Designing a helical minibinder against a Sphingomonas MoaD/ThiS family protein

A tyrosine on one of its β-strands is the most distinctive residue of the site considered here on a MoaD/ThiS family protein from Sphingomonas. Around it lie nonpolar side chains, with charged ones nearby. The binder is a 76-residue miniprotein that lays two helices across this surface. All structures and binding outcomes here are computed predictions, and none comes from an experiment.

Target sequence: MKVLFYGRLAEAIAPELEVDARPGCSVAELRTMLAAEHPEAGPVLRSKRVRTCVGHAFVPDDYRLATADTVEFLSPVSGG

Starting binder sequence: SEKSELIEKEIRLARLLKLIIENGGDEDEFRNVIKKMPPKIRSIFLSAVEELKNGKDKSEVLKKINKIIEKILEEQ

This is the structural model for those sequences.
Amino acid sequence: MKVLFYGRLAEAIAPELEVDARPGCSVAELRTMLAAEHPEAGPVLRSKRVRTCVGHAFVPDDYRLATADTVEFLSPVSGG
Amino acid sequence: SEKSELIEKEIRLARLLKLIIENGGDEDEFRNVIKKMPPKIRSIFLSAVEELKNGKDKSEVLKKINKIIEKILEEQ
Repeated sequence: MKVLFYGRLAEAIAPELEVDARPGCSVAELRTMLAAEHPEAGPVLRSKRVRTCVGHAFVPDDYRLATADTVEFLSPVSGG
Repeated sequence: SEKSELIEKEIRLARLLKLIIENGGDEDEFRNVIKKMPPKIRSIFLSAVEELKNGKDKSEVLKKINKIIEKILEEQ
């Protein structure tokens, strides 16, 4: 599946990434996988302020992902 | 094609901006989306977000963004 990152996550990981995740993987499981693979982004990935968009909607962390989904993580920039 | 991919990116980013507006997003979220846009369309979306900050009704700002999306599709 394709994963897109915004804000600090884009800087810490990449603007986009292809992730080989099992069908039915939850958003929470995806955050855990990405944090393990990118330890420097772990604190941001674990932040409850990072919103997840799939399709045209924000989804909760228990949302189950399909292989055709594009998952977008929106990290806020602190300060300002 | 590269042109088709650019238009898809522009539309995706504009739709994400709409979603953030609809759900009461903060200014950092707006900026993080807009800065991924190609330079030629950034000012148009910045203007729309500025109107929202100045108290313009959400539905009016969303209508503007919809018109910008339509224009992007036409200019392909």

The tyrosine is the target's Y6. From its first helix, the binder sets L13, L16, L19 and I20 against a patch formed by target Y6, C53, F58 and L74, while R12 pairs with target E72. From the second helix, E29 pairs with target R51, and N32 and K36 hydrogen-bond to the target's backbone. Every substitution is made in the binder, and each design is compared with the reference, the best design up to that point. The starting binder is the first reference.

The first design carries K36S, and predicted affinity stays about the same. The lysine lies against target Y6 and donates a hydrogen bond to the backbone of F5. Serine keeps the contact with Y6 but loses the bond, and binder V33 also slips off Y6. The bond appears to be worth little, perhaps because water is an equally good partner for a flexible lysine. The reference is unchanged.

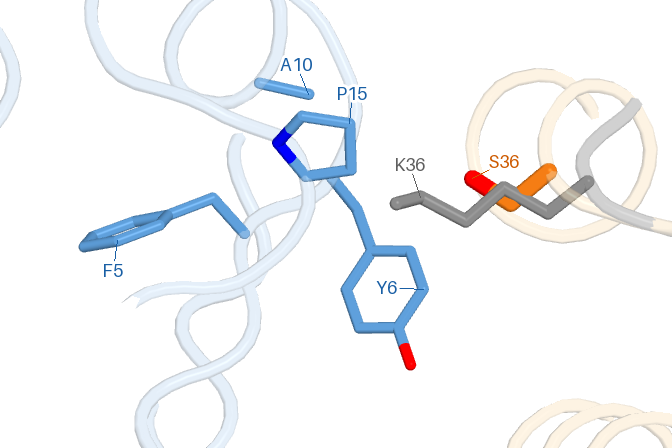
K36S beside target F5, Y6, A10 and P15, with the old side chain in gray, the new one in orange and target residues in blue. Here and below, any dashes link polar atoms that lie close in one sampled model; the description keeps to bonds found in a majority of the models.

The next substitution, E29K, is strongly disfavored by the calculation. The glutamate forms a salt bridge with target R51, and with lysine in its place the binder can no longer be positioned reliably. A likely reason is that the reversal both removes an attraction and brings two positive charges together. E29 is retained.

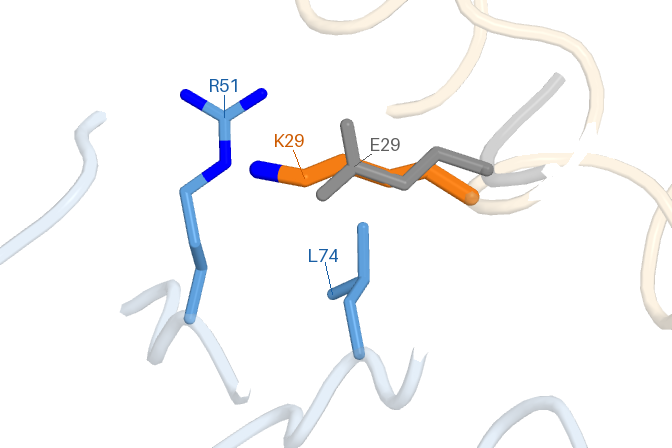
E29K near target R51 and L74, with the variant overlaid on the earlier design's pose.

With R15L, the binder is predicted to bind far more weakly. R15 rests against target H56, and the leucine variant has no well-defined binding mode. Leucine is shorter and uncharged, so it may suit this partly polar surroundings poorly, but the one lost contact does not account for so large an effect. The arginine stays.

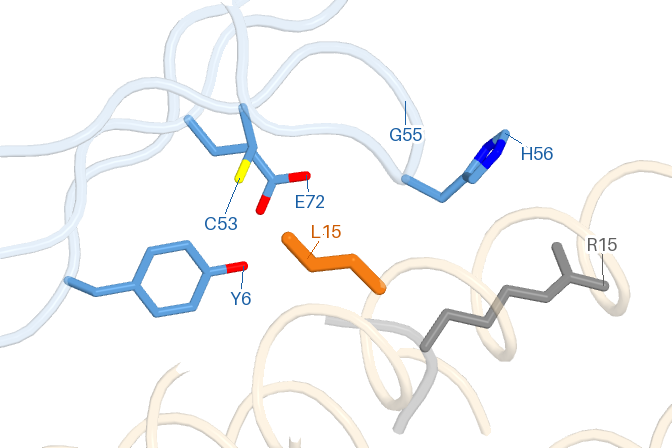
R15L with target Y6, C53, G55, H56 and E72.

Combining R12L and N32K makes predicted affinity fall sharply, and no dependable complex emerges. In the reference, R12 touches target L4, hydrogen-bonds to Y6 and forms the salt bridge with E72, while N32 sits against G7 and bonds to the backbone of S75. Leucine cannot make arginine's polar interactions, and lysine may be too long for a place so near the target's backbone. Either could be responsible, and both are discarded.

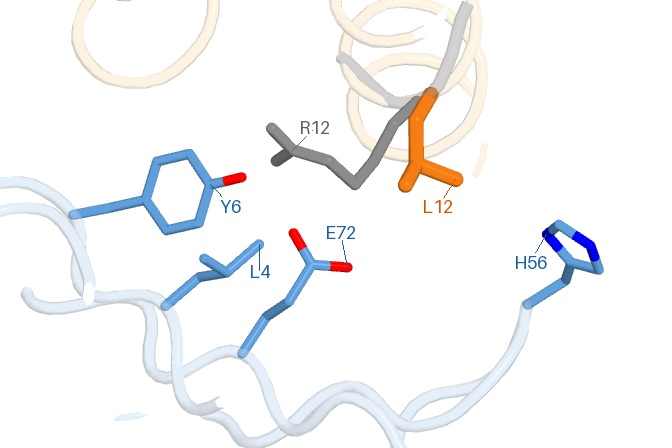
R12L with target L4, Y6, H56 and E72, superimposed on the earlier design's pose.

The pair R12Y and D28M is expected to give a much weaker binder, again of uncertain placement. Tyrosine removes the charge facing target E72, and methionine replaces an aspartate that lies against target V77. A nonpolar residue might seem a good neighbor for valine, but its effect cannot be separated from the change at position 12. Neither is kept.

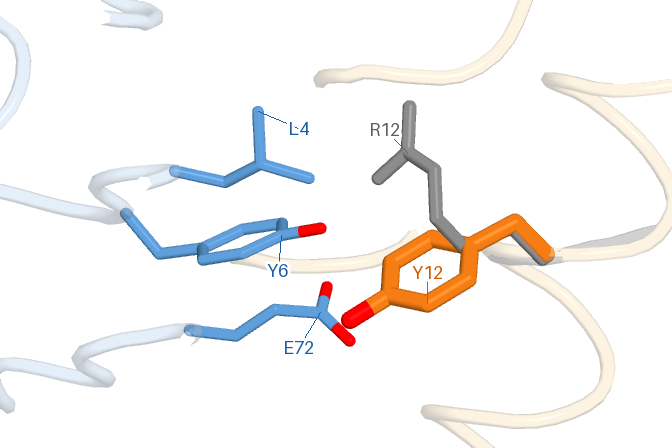
R12Y with target L4, Y6 and E72, shown on the earlier design's pose.

L19F is heavily disfavored by the calculation. The leucine nestles among target C53, H56, A57 and F58, whereas the phenylalanine variant finds no convincing position on the target. Both side chains are hydrophobic, which points to shape as the difficulty: a broad, rigid ring may fit poorly where a branched aliphatic group sits well. L19 remains.

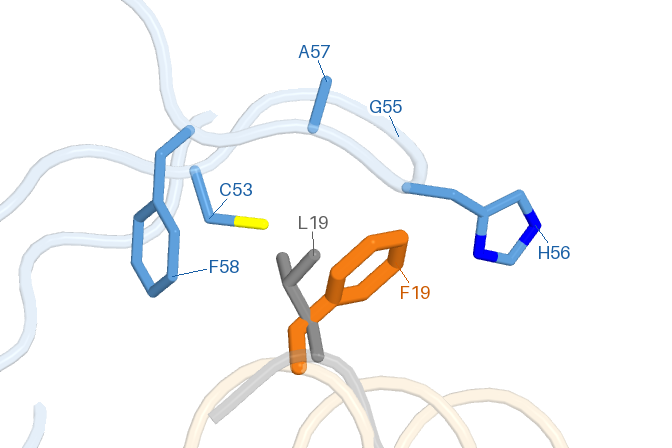
L19F among target C53, G55, H56, A57 and F58.

With N32A, predicted affinity rises. The asparagine's contact with target G7 and its hydrogen bond to S75 disappear, and the alanine touches Y6 instead. Elsewhere, binder D28 gains a backbone-to-backbone hydrogen bond with target V77, E29 reaches target L74, and K35 forms a salt bridge with target E11, although L16 loses L74 and V33 loses Y6. A small side chain that favors helix formation plausibly lets the second helix settle better, repaying the lost bond. This design becomes the reference.

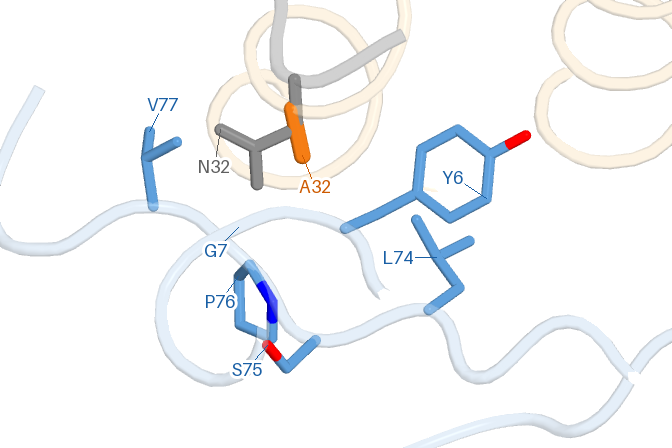
N32A with target Y6, G7, L74, S75, P76 and V77.

On this background, R12Y together with I20F is predicted to bind much more weakly. The reference has R12 engaged with target L4, Y6 and E72, and I20 against target L74, but the variant's arrangement is too uncertain to interpret. A ring at position 20 could crowd L74, though the loss of the arginine might be enough by itself. The pair is dropped.

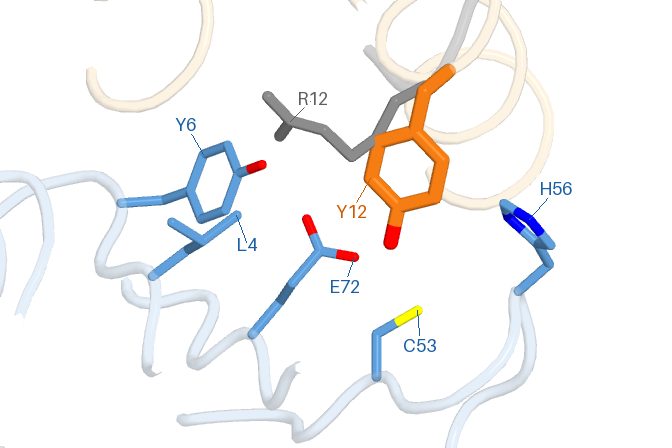
R12Y with target L4, Y6, C53, H56 and E72, overlaid on the earlier design's pose.

The substitutions L16I and I20Y bring a steep fall in predicted affinity and leave no reliable model of the complex. L16 lies against target Y6 and C53, and I20 against L74. Isoleucine branches closer to the backbone than leucine and so fills space differently, while tyrosine adds bulk and a hydroxyl to a nonpolar contact. The blame cannot be divided between them, and the reference stands.

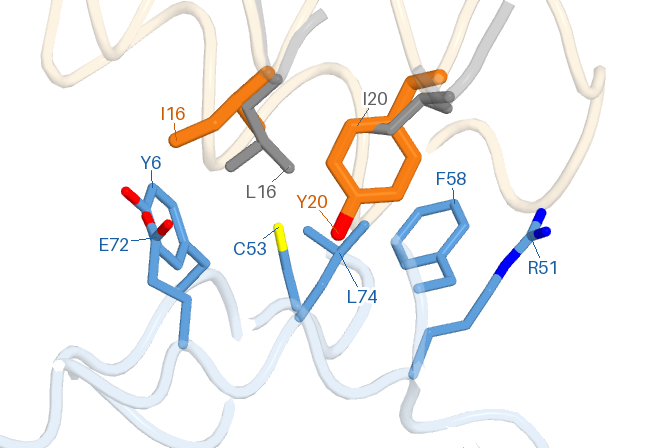
L16I and I20Y with target Y6, R51, C53, F58, E72 and L74, placed on the earlier design's pose.

R12Y on its own is expected to be a far weaker binder. Here the complex can be inspected: tyrosine touches target H56 and E72 and hydrogen-bonds to E72, but the salt bridge and the contacts with L4 and Y6 are gone. Binder L16 also trades target C53 for L74, and E29 leaves L74. A neutral hydrogen bond seems a poor replacement for arginine's charge and reach, so R12 stays. This result also means that D28M and I20F, each tested only alongside R12Y, cannot be judged individually.

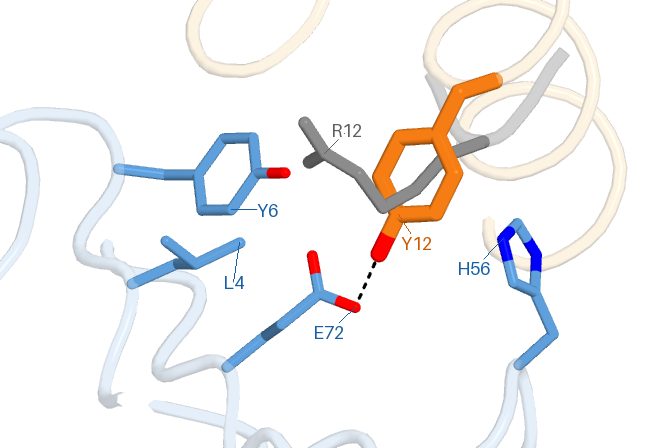
R12Y with target L4, Y6, H56 and E72.

G24D, in the loop between the binder's first two helices, is favored by the calculation. Like the glycine, the aspartate only grazes target R51. The differences appear elsewhere, as binder L16 gains target F58 and E29 moves from target L74 to P76. Added negative charge near an arginine may help at a distance, or the loop may shift the helices, but no direct contact explains the gain. The design is adopted as the reference.

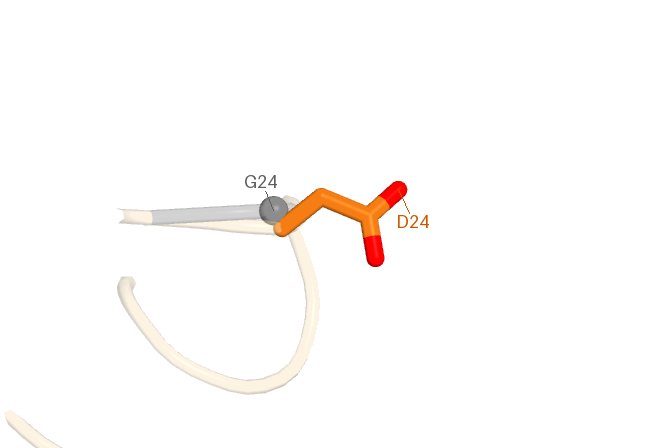
G24D, with no target residue close enough to be drawn.

With A32I, the binder is predicted to bind more weakly. Alanine touches target Y6 and P76, and isoleucine extends this to G7, L74 and S75. Binder R12 gains a hydrogen bond to Y6 but loses its close packing with E72, L16 exchanges F58 for L74, and D28 loses its backbone bond with V77. The larger side chain probably props the helix away from its preferred position, so that touching more of the target brings no net benefit. Alanine is kept.

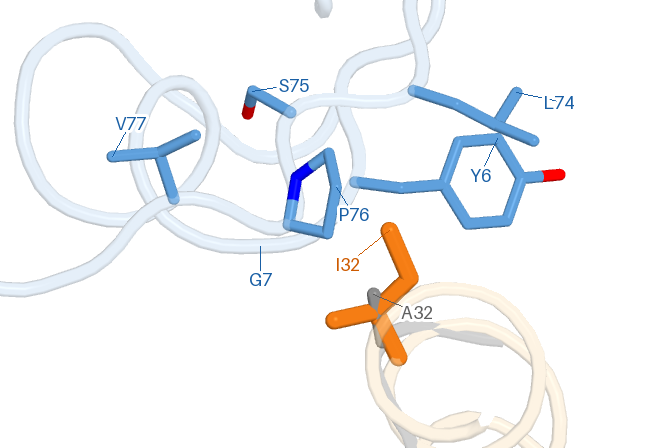
A32I with target Y6, G7, L74, S75, P76 and V77.

K9R leaves predicted affinity essentially level. Neither lysine nor arginine makes a lasting contact with the target, and the positive charge is conserved. Binder R15 loses touch with target H56 at no evident cost, which suggests that the earlier R15L result has some other cause. The reference keeps its lysine.

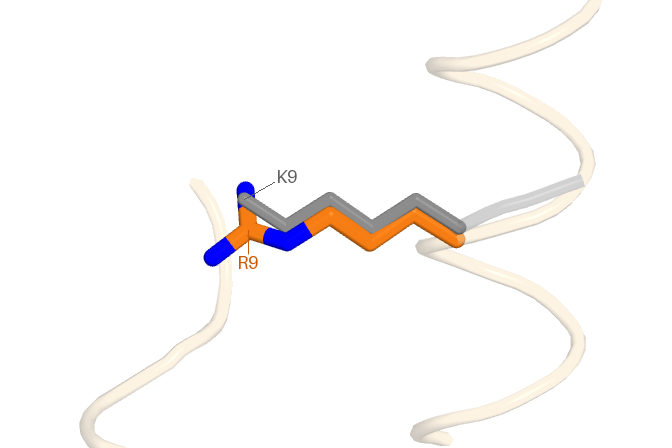
K9R, with no target residue near enough to appear.

The design with L19F and K35Y is strongly disfavored by the calculation. Phenylalanine keeps the leucine's contacts with target H56, A57 and F58 and adds C53, but binder R12 loses its packing against L4 and E72, and R15 leaves H56. Tyrosine gives up the salt bridge from K35 to target E11 and only brushes V77. Given the earlier result for L19F alone, the ring may be displacing the first helix, though K35Y could contribute too. Neither is carried forward.

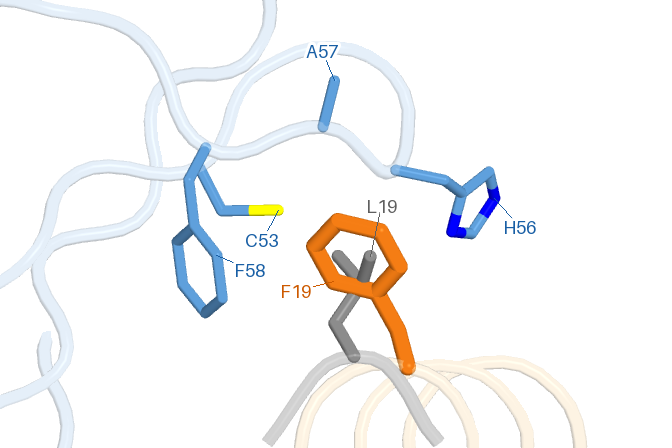
L19F with target C53, H56, A57 and F58.

L16D causes predicted affinity to fall drastically, with no trustworthy placement of the binder. The leucine sits in the middle of the patch, against target Y6, C53 and F58. Aspartate presumably sacrifices this hydrophobic contact and would have to shed water to bury its charge, close to the like charge of target E72. L16 is retained.

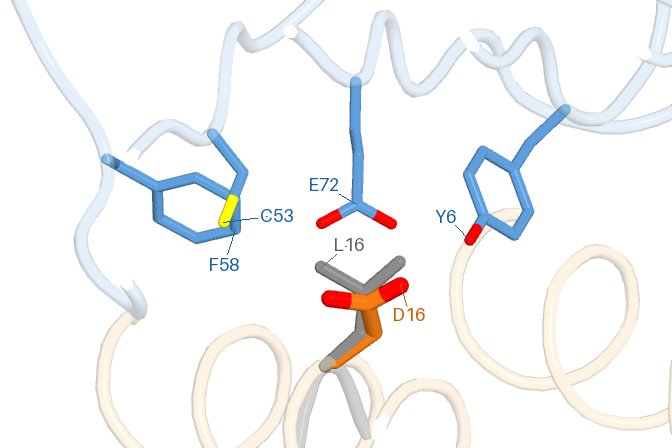
L16D with target Y6, C53, F58 and E72, superimposed on the earlier design's pose.

K35E combined with K40R is expected to make a stronger binder. The salt bridge from K35 to target E11 is lost, and the glutamate only skims G7 and V77. Position 40, in a loop, has no persistent target contact as either residue, and R15 again leaves H56. These contacts do not explain the improvement, and neither substitution can be credited alone, but the bridge to E11 appears dispensable. Both are kept.

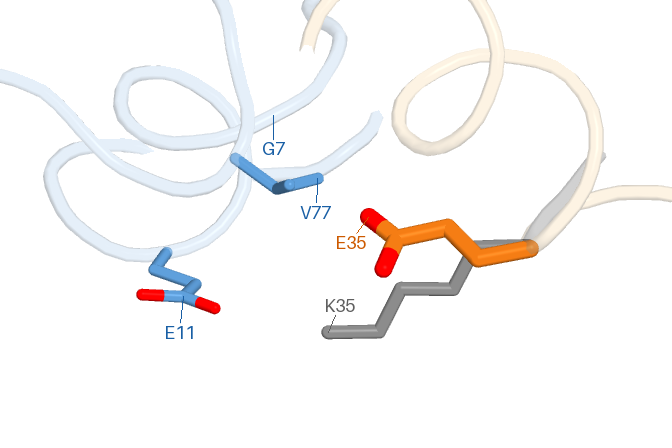
K35E with target G7, E11 and V77.

This last design is the best overall. It carries G24D, N32A, K35E and K40R, and is predicted to bind far more tightly than the starting binder, with a confidently modelled interface.

Final binder sequence: SEKSELIEKEIRLARLLKLIIENDGDEDEFRAVIEKMPPRIRSIFLSAVEELKNGKDKSEVLKKINKIIEKILEEQ

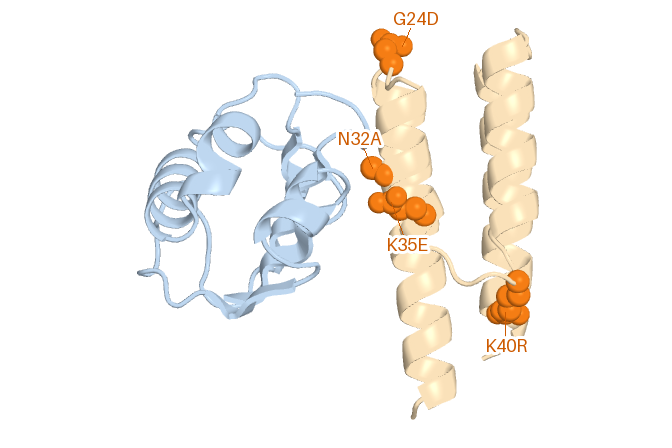
The whole final complex, with the target in pale blue, the binder in pale orange and the side chains that differ from the start as orange spheres.

For this target, the predictions favor an aliphatic face on the first helix. In the final model, binder L13 and L16 cover target Y6, L16 also meets C53 and F58, L19 meets A57 and F58, and I20 meets L74. Complementary charges border this core, with binder R12 paired to target E72, E29 to R51, and D26 to R49, although the last pair is untested. A small residue is preferred at position 32, where alanine lies against Y6 and the neighboring D28 bonds to target V77 and S78. Arginine is favored over leucine at position 15 and aspartate over glycine at 24, for reasons the contacts leave open.

The calculations argue against replacing R12 with a neutral residue, placing a positive charge at 29, burying an acid at 16, putting phenylalanine at 19 or enlarging the side chain at 32. Positions 9 and 36 tolerate the substitutions tried, and position 35 need not be positive.